The target was a DUF4286 domain-containing protein from Opitutaceae.

Target sequence: MPAILYTVRTTCPSVQVRGRYLAWLSPNHVIEVMKGGATGVRIVLPDRASNTAPAVVETQYVFPSRKAFDDYVRLHAPTLRADGLKHFPPDSGITYERQVAEIAAEF

Starting binder sequence: MSAFEELTFAIRKQLEIKERTQGLGEEEQRRIIRREMGEDMSEGEVEAVLDRMRRFSPREYEEKYEEIRRAHERR

Predicted starting complex, target first:
């Protein structure tokens, strides 16, 4: 059964906003996602193209199977997403892109 | 600023603010949060920081910092 990579790409308007987002995300939020079935998490800070470019965080969760991920989405994701919106409402300037993929190989 | 410094900056600043503002009214706490963490913070962001400061003791902030430290060292 292939493992699933669930990536949340969070685009922040500045490094200051990214810093505040990171403080909410780590460790508390990622621990709650792990309680919901993720077996690993990587927090990635992509390089910025310039000092004026948006500041990005990629949070990469590993789930051991599609079923584990589907269970997370059904049972845990609504509450955890609502918590994120409570801390960072839409007027924060933060946008999100979510991607779900099978992990085809790891070397 | 290193990734570890960025990961921990807001937690350290929140603990500092929490300790300095014990006994102050919420309006004064909101002003200090914005002054120290960003004048551009939305009302929602400021309220979220206040909520964390009410919920987390100084020891809990220190424990969260250490959890980040350990995760960073294992990377």
């Amino acid at each position: 059964m292939p493992a699933i990579l669930y990536t949340v790409r969070t685009t922040c308007p500045s490094v200051q906003v990214r810093g505040r987002y990171l403080a909410w995300l780590s460790p508390n939020h990622v621990i709650e996602v792990m309680k919901g079935g993720a077996t690993g998490v990587r927090i990635v800070l992509p390089d910025r193209a310039s000092n004026t470019a948006p500041a990005v965080v990629e949070t990469q969760y590993v789930f051991p199977s599609r079923k584990a991920f589907d269970d997370y989405v059904r049972l845990h994701a609504p509450t955890l997403r609502a918590d994120g919106l409570k801390h960072f409402p839409p007027d924060s300037g933060i946008t999100y892109e979510r991607q779900v993929a099978e992990i085809a190989a790891e070397f | 600023m290193s990734a570890f410094e960025e990961l921990t900056f807001a937690i350290r600043k929140q603990l500092e603010i929490k300790e300095r503002t014990q006994g102050l009214g919420e309006e004064e706490q909101r002003r200090i949060i914005r002054r120290e963490m960003g004048e551009d913070m939305s009302e929602g962001e400021v309220e979220a920081v206040l909520d964390r400061m009410r919920r987390f003791s100084p020891r809990e902030y220190e424990e969260k910092y250490e959890e980040i430290r350990r995760a960073h060292e294992r990377r």

All structures and binding effects described here were computed, and none was measured.

The first candidate carried E6I, L7F and F56S, and its predicted affinity was reduced. In binder helix 1, Glu6 had formed a salt bridge with target Arg18, and both Glu6 and Leu7 had rested against target Leu22. The binder's loop residue Phe56 had only grazed target Asn28. The mutant could not be placed reliably on the target. Isoleucine cannot form a salt bridge, which may have mattered, but the three mutations could not be judged separately.

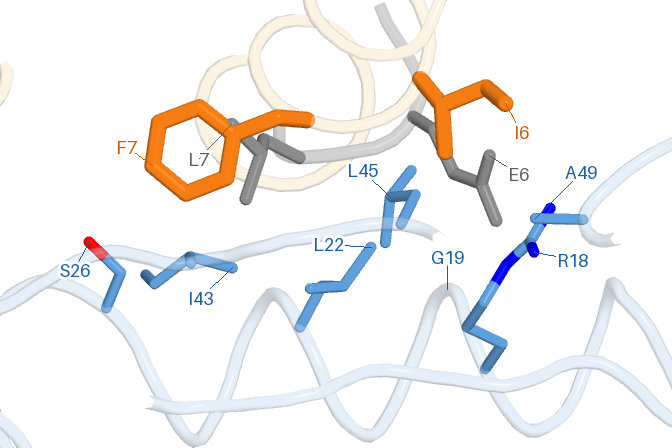
E6I and L7F near target Arg18 and Leu22, with old side chains in gray, new ones in orange and target residues in blue. Dashes in these pictures mark polar contacts in a single prediction; the text goes by what most predictions agree on, which may be fewer bonds.

In silico, the combination of L7K, D40I and E45W lowered affinity. The binder's Asp40, in a loop, and Glu45, in helix 3, had both paired with target Arg20, and Glu45 had also lain against target Phe88 and Ser92. No dependable binding mode emerged. Removing both acids probably left the arginine poorly compensated, while Lys7 brought a charge to a position that had met the hydrophobic target Leu22.

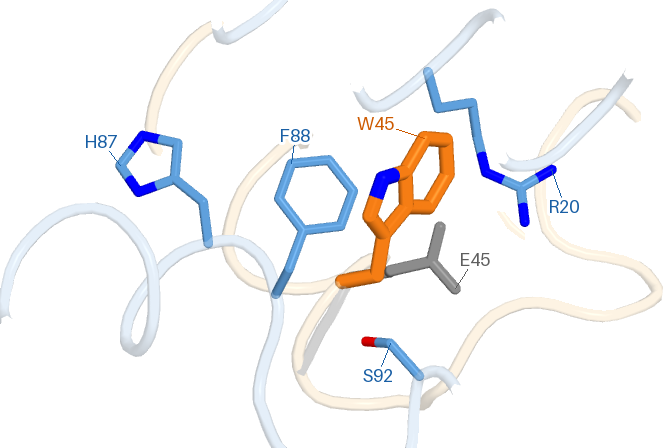
E45W laid onto the parent's pose, with target Arg20, His87, Phe88 and Ser92.

With I11H, M41L and D51R, modelled target engagement fell below that of the parent sequence. Binder Ile11, in helix 1, had touched target Ala23, and the loop residue Met41 had lain along target Arg20. Asp51, in binder helix 3, had no lasting partner. The mutant's placement was uncertain. Polar histidine or branched leucine might have fitted these contacts less well, though the charge reversal at 51 could also have contributed.

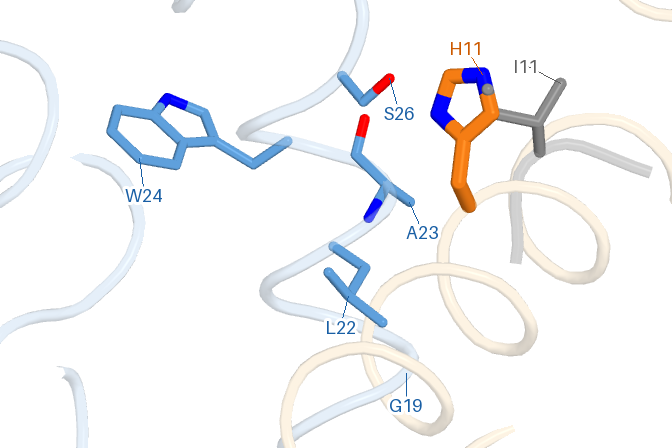
I11H overlaid on the parent's pose, near target Leu22, Ala23 and Ser26.

Predicted affinity after E45I alone was reduced. Binder Glu45 had combined a salt bridge to target Arg20 with packing against target Phe88 and Ser92, and without it the complex had no well-defined arrangement. Isoleucine offers nonpolar surface but is shorter, branched and uncharged. The result suggested that hydrophobicity could not replace the charge and reach of glutamate here.

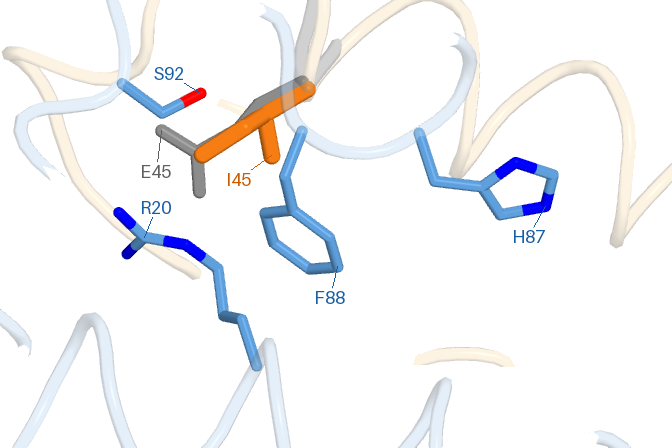
E45I superimposed on the parent's pose, with target Arg20, His87, Phe88 and Ser92.

By calculation, F9Y left affinity essentially unaltered. Position 9 lay in binder helix 1, but neither phenylalanine nor tyrosine made a persistent contact with the target, so the added hydroxyl apparently had nothing to engage. The parent sequence was kept.

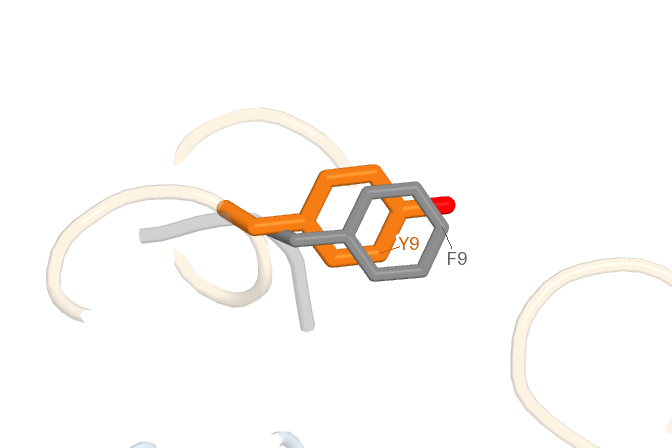
F9Y on the binder, with no target residue near enough to be drawn.

The combined effect of A3L, E6P and I11V was weaker predicted engagement. All three lay in binder helix 1, where Ala3 had brushed target Leu45, Glu6 had engaged target Arg18 and Leu22, and Ile11 had met target Ala23. The mutant found no convincing position. Proline was a plausible cause, since it removes the charge and lacks the backbone NH that helical hydrogen bonding uses, but it was not tested alone.

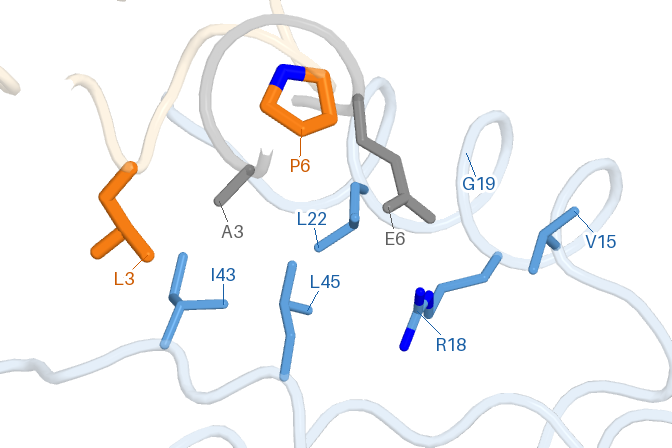
E6P and A3L near target Val15, Arg18, Leu22 and Leu45.

Computed affinity dropped after L7M, E45N and F56Y. Binder Leu7 had contacted target Leu22, Phe56 had skimmed target Asn28, and Glu45 had paired with target Arg20. No new contacts could be assigned with confidence. The mutations at 7 and 56 were fairly conservative, whereas asparagine is shorter than glutamate and neutral. Loss of the salt bridge was therefore a likely contributor, consistent with E45I.

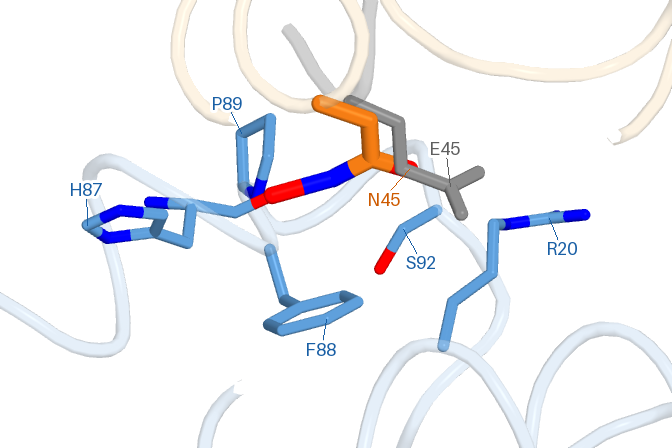
E45N with target Arg20, His87, Phe88 and Ser92.

In silico, G38E, D40Q and D51Q together weakened binding. In the binder loop, Gly38 had been at the edge of target Arg20 and Asp40 had formed a salt bridge with it, while Asp51 had no steady partner. Again the binding mode was unresolved. The new acid at 38 evidently did not offset the other changes, and replacing glycine may itself have strained the loop.

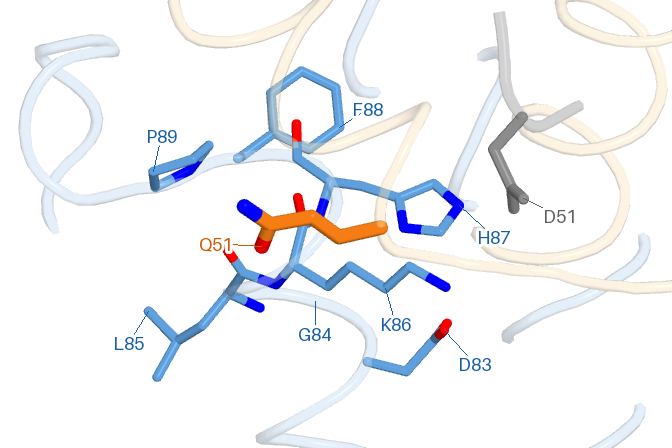
D51Q laid onto the parent's pose, near target Lys86, His87 and Phe88.

The single mutation R52Y improved modelled engagement relative to the parent sequence. In binder helix 3, Arg52 had made only glancing contact with target Trp24, whereas Tyr52 settled against target His87. A flat aromatic ring can cover a histidine ring with little loss of side-chain freedom, which probably explained the gain. Removing a positive charge near a target face bearing Arg20 and Lys86 may also have helped. This candidate became the parent sequence.

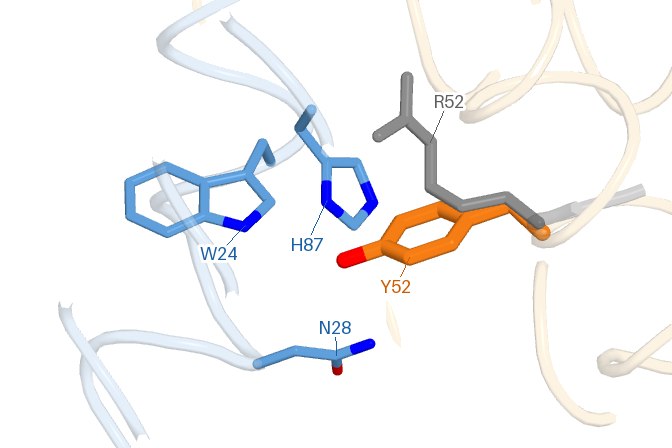
R52Y with target Trp24, Asn28 and His87.

When E45I was made in this new parent, predicted affinity was sharply reduced. Binder Glu45 had still paired with target Arg20 and leaned on target Phe88, and the isoleucine variant again lacked a reliable placement. Tyr52 thus did not appear to make the glutamate dispensable.

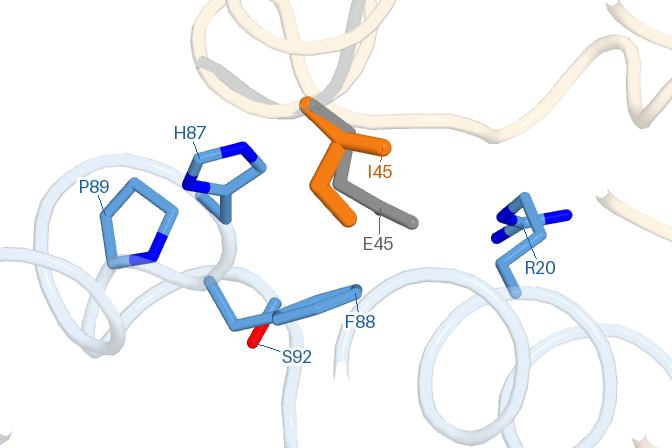
E45I overlaid on the parent's pose, near target Arg20, His87 and Phe88.

The calculations gave D40H, M41H and E45I together a much lower affinity. All three binder positions had converged on target Arg20, with Asp40 and Glu45 supplying charge and Met41 supplying packing. No trustworthy complex was obtained. Histidine is mostly neutral at physiological pH and cannot stand in for a carboxylate. However, E45I alone had already caused a large predicted loss, so the share owed to the histidines was unclear.

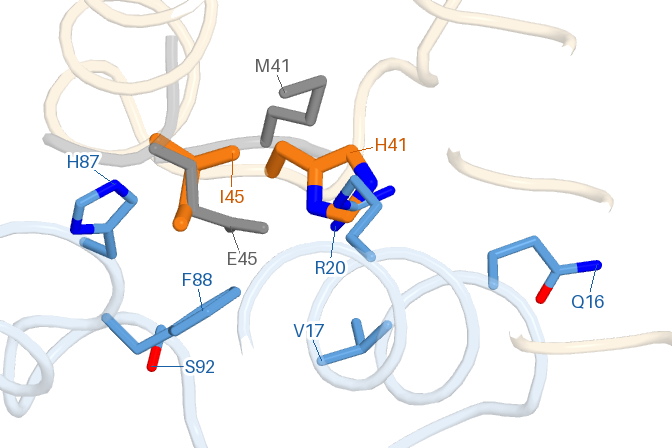
E45I and M41H superimposed on the parent's pose, near target Gln16, Arg20 and Phe88.

For D40H, M41H and E67R, computed engagement was below that of the parent sequence. Binder His40 made a hydrogen bond involving the backbone with target Arg20 in place of the salt bridge, and His41 hardly reached the arginine that Met41 had covered. Binder Met37, in helix 2, also lost its backbone hydrogen bond to Arg20. In binder helix 4, Arg67 kept the contact Glu67 had made with target Pro27 and extended to target Ile31. Any benefit there seemed to be outweighed by the looser hold on Arg20.

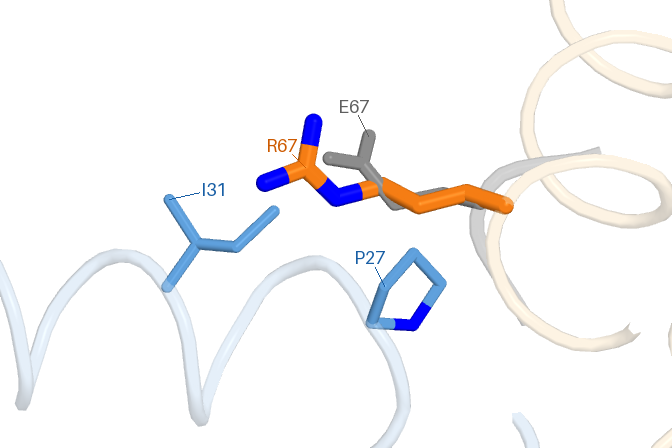
E67R with target Pro27 and Ile31.

Predicted affinity after M41H alone was also reduced. Binder Met41 had lain against target Arg20, and the histidine variant could not be positioned with certainty. A flexible, nonpolar methionine can follow the aliphatic part of an arginine, which a shorter, polar ring probably does less well. The contacts did not explain why the preceding candidate, which also had His41, retained a defined placement.

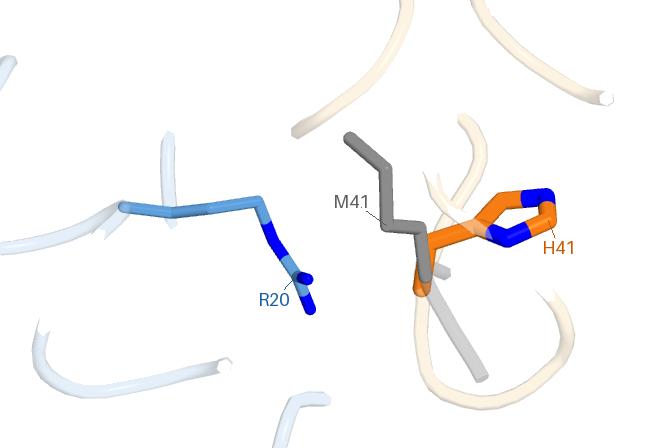
M41H beside target Arg20.

In silico, A10Y, I11T and D40E together raised affinity greatly. In the parent's helix 1, Ala10 had only skimmed target Gly19, Arg20 and Ala23, whereas Tyr10 lay against Gly19 and Arg20. Binder Thr11 touched target Ala23 and Ser26 lightly, much as Ile11 had, and Glu40 preserved the salt bridge to Arg20. Binder Leu7 lost its packing against target Leu22.

Glycine has no side chain and so leaves room on a helix for a ring to lie flat, making Tyr10 an attractive explanation. The longer reach of Glu40 could also have helped, and no mutation was isolated. All three were carried into the new parent sequence.

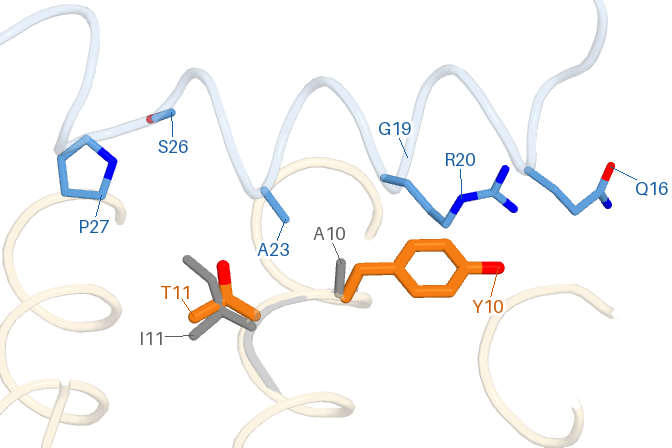
A10Y and I11T near target Gly19, Arg20, Ala23 and Ser26.

The effect of Y10W, E40D and K64Y was far weaker modelled engagement. Binder Trp10 kept the contact with target Gly19 but not with Arg20, while Asp40 still formed its salt bridge. In binder helix 4, Tyr64 stayed against target Pro27 but lacked the hydrogen bond Lys64 had made to target Asn28. Binder Glu67 and Ile68 also lost contact with target Pro27 and Ser26, respectively.

Meanwhile, binder Ala3 and Glu6 gained contact with target Leu45, and Leu7 returned to target Leu22. The binder appeared to have shifted toward the start of helix 1 at the expense of helix 4, although no single mutation could be blamed.

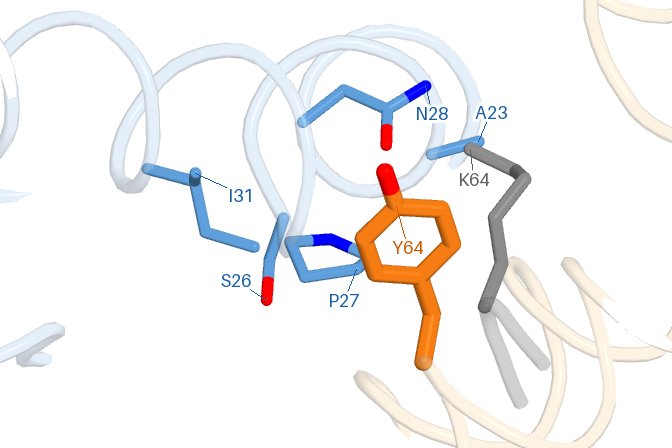
K64Y near target Ser26, Pro27, Asn28 and Ile31.

The calculations indicated that M41K would lower affinity substantially. Where binder Met41 had made packing contact with target Arg20, Lys41 placed a second positive charge close by. Binder Glu40 lost its salt bridge to that arginine, and Met37 lost both its packing and its backbone hydrogen bond there. Elsewhere, binder Tyr52 gained contact with target Trp24 and a hydrogen bond to the backbone of target Ala23, and binder Phe56 met target Asn28. These did not compensate. Repulsion probably disrupted the group around Arg20, and together with M41H this suggested a preference for a nonpolar side chain at 41.

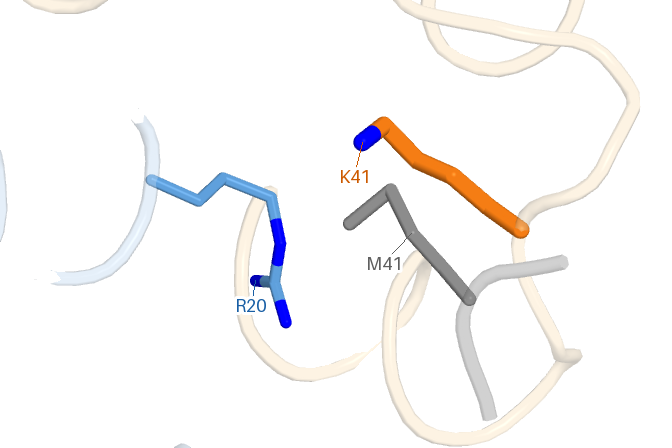
M41K beside target Arg20.

The best design overall carried A10Y, I11T, D40E and R52Y. It was predicted to bind far better than the starting binder, and its interface was modelled with confidence.

Final binder sequence: MSAFEELTFYTRKQLEIKERTQGLGEEEQRRIIRREMGEEMSEGEVEAVLDYMRRFSPREYEEKYEEIRRAHERR

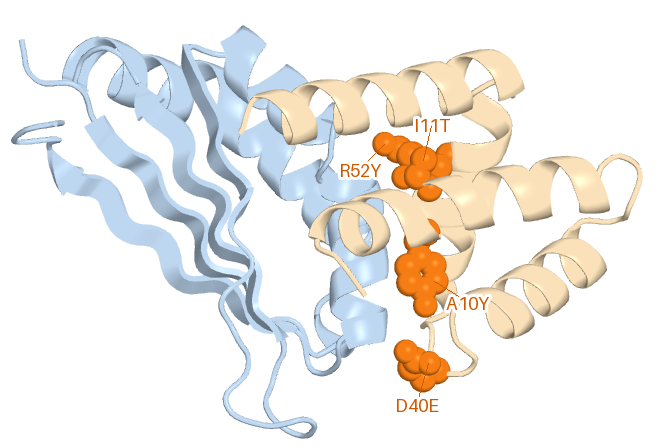
The final complex, with the target in pale blue, the binder in pale orange and side chains that differ from the start as orange spheres.

Above all, the predictions favored a binder that surrounded target Arg20. This meant acids at binder positions 40 and 45, both glutamate in the best design, a flexible nonpolar methionine at 41, and packing and a backbone hydrogen bond from Met37. They also favored tyrosine at binder position 52 against target His87 and, with less direct evidence, tyrosine at 10 over target Gly19 and Arg20.

Around this center, binder Glu6 paired with target Arg18 and touched Leu22, binder Asp51 now paired with target Lys86, and binder Ala48 lay against target His87. Binder Lys64, Glu67 and Ile68 covered target Pro27 and its neighbors, with Lys64 hydrogen bonding to target Asn28. These supporting contacts were not tested individually.

The predictions argued most clearly against replacing binder Glu45 with a hydrophobic residue and against histidine or lysine at 41. Neutralizing position 40, removing the acid at 6 and enlarging Tyr10 to tryptophan were disfavored only in combination with other mutations. In these models, contacts gained at the periphery did not make up for a weakened hold on target Arg20.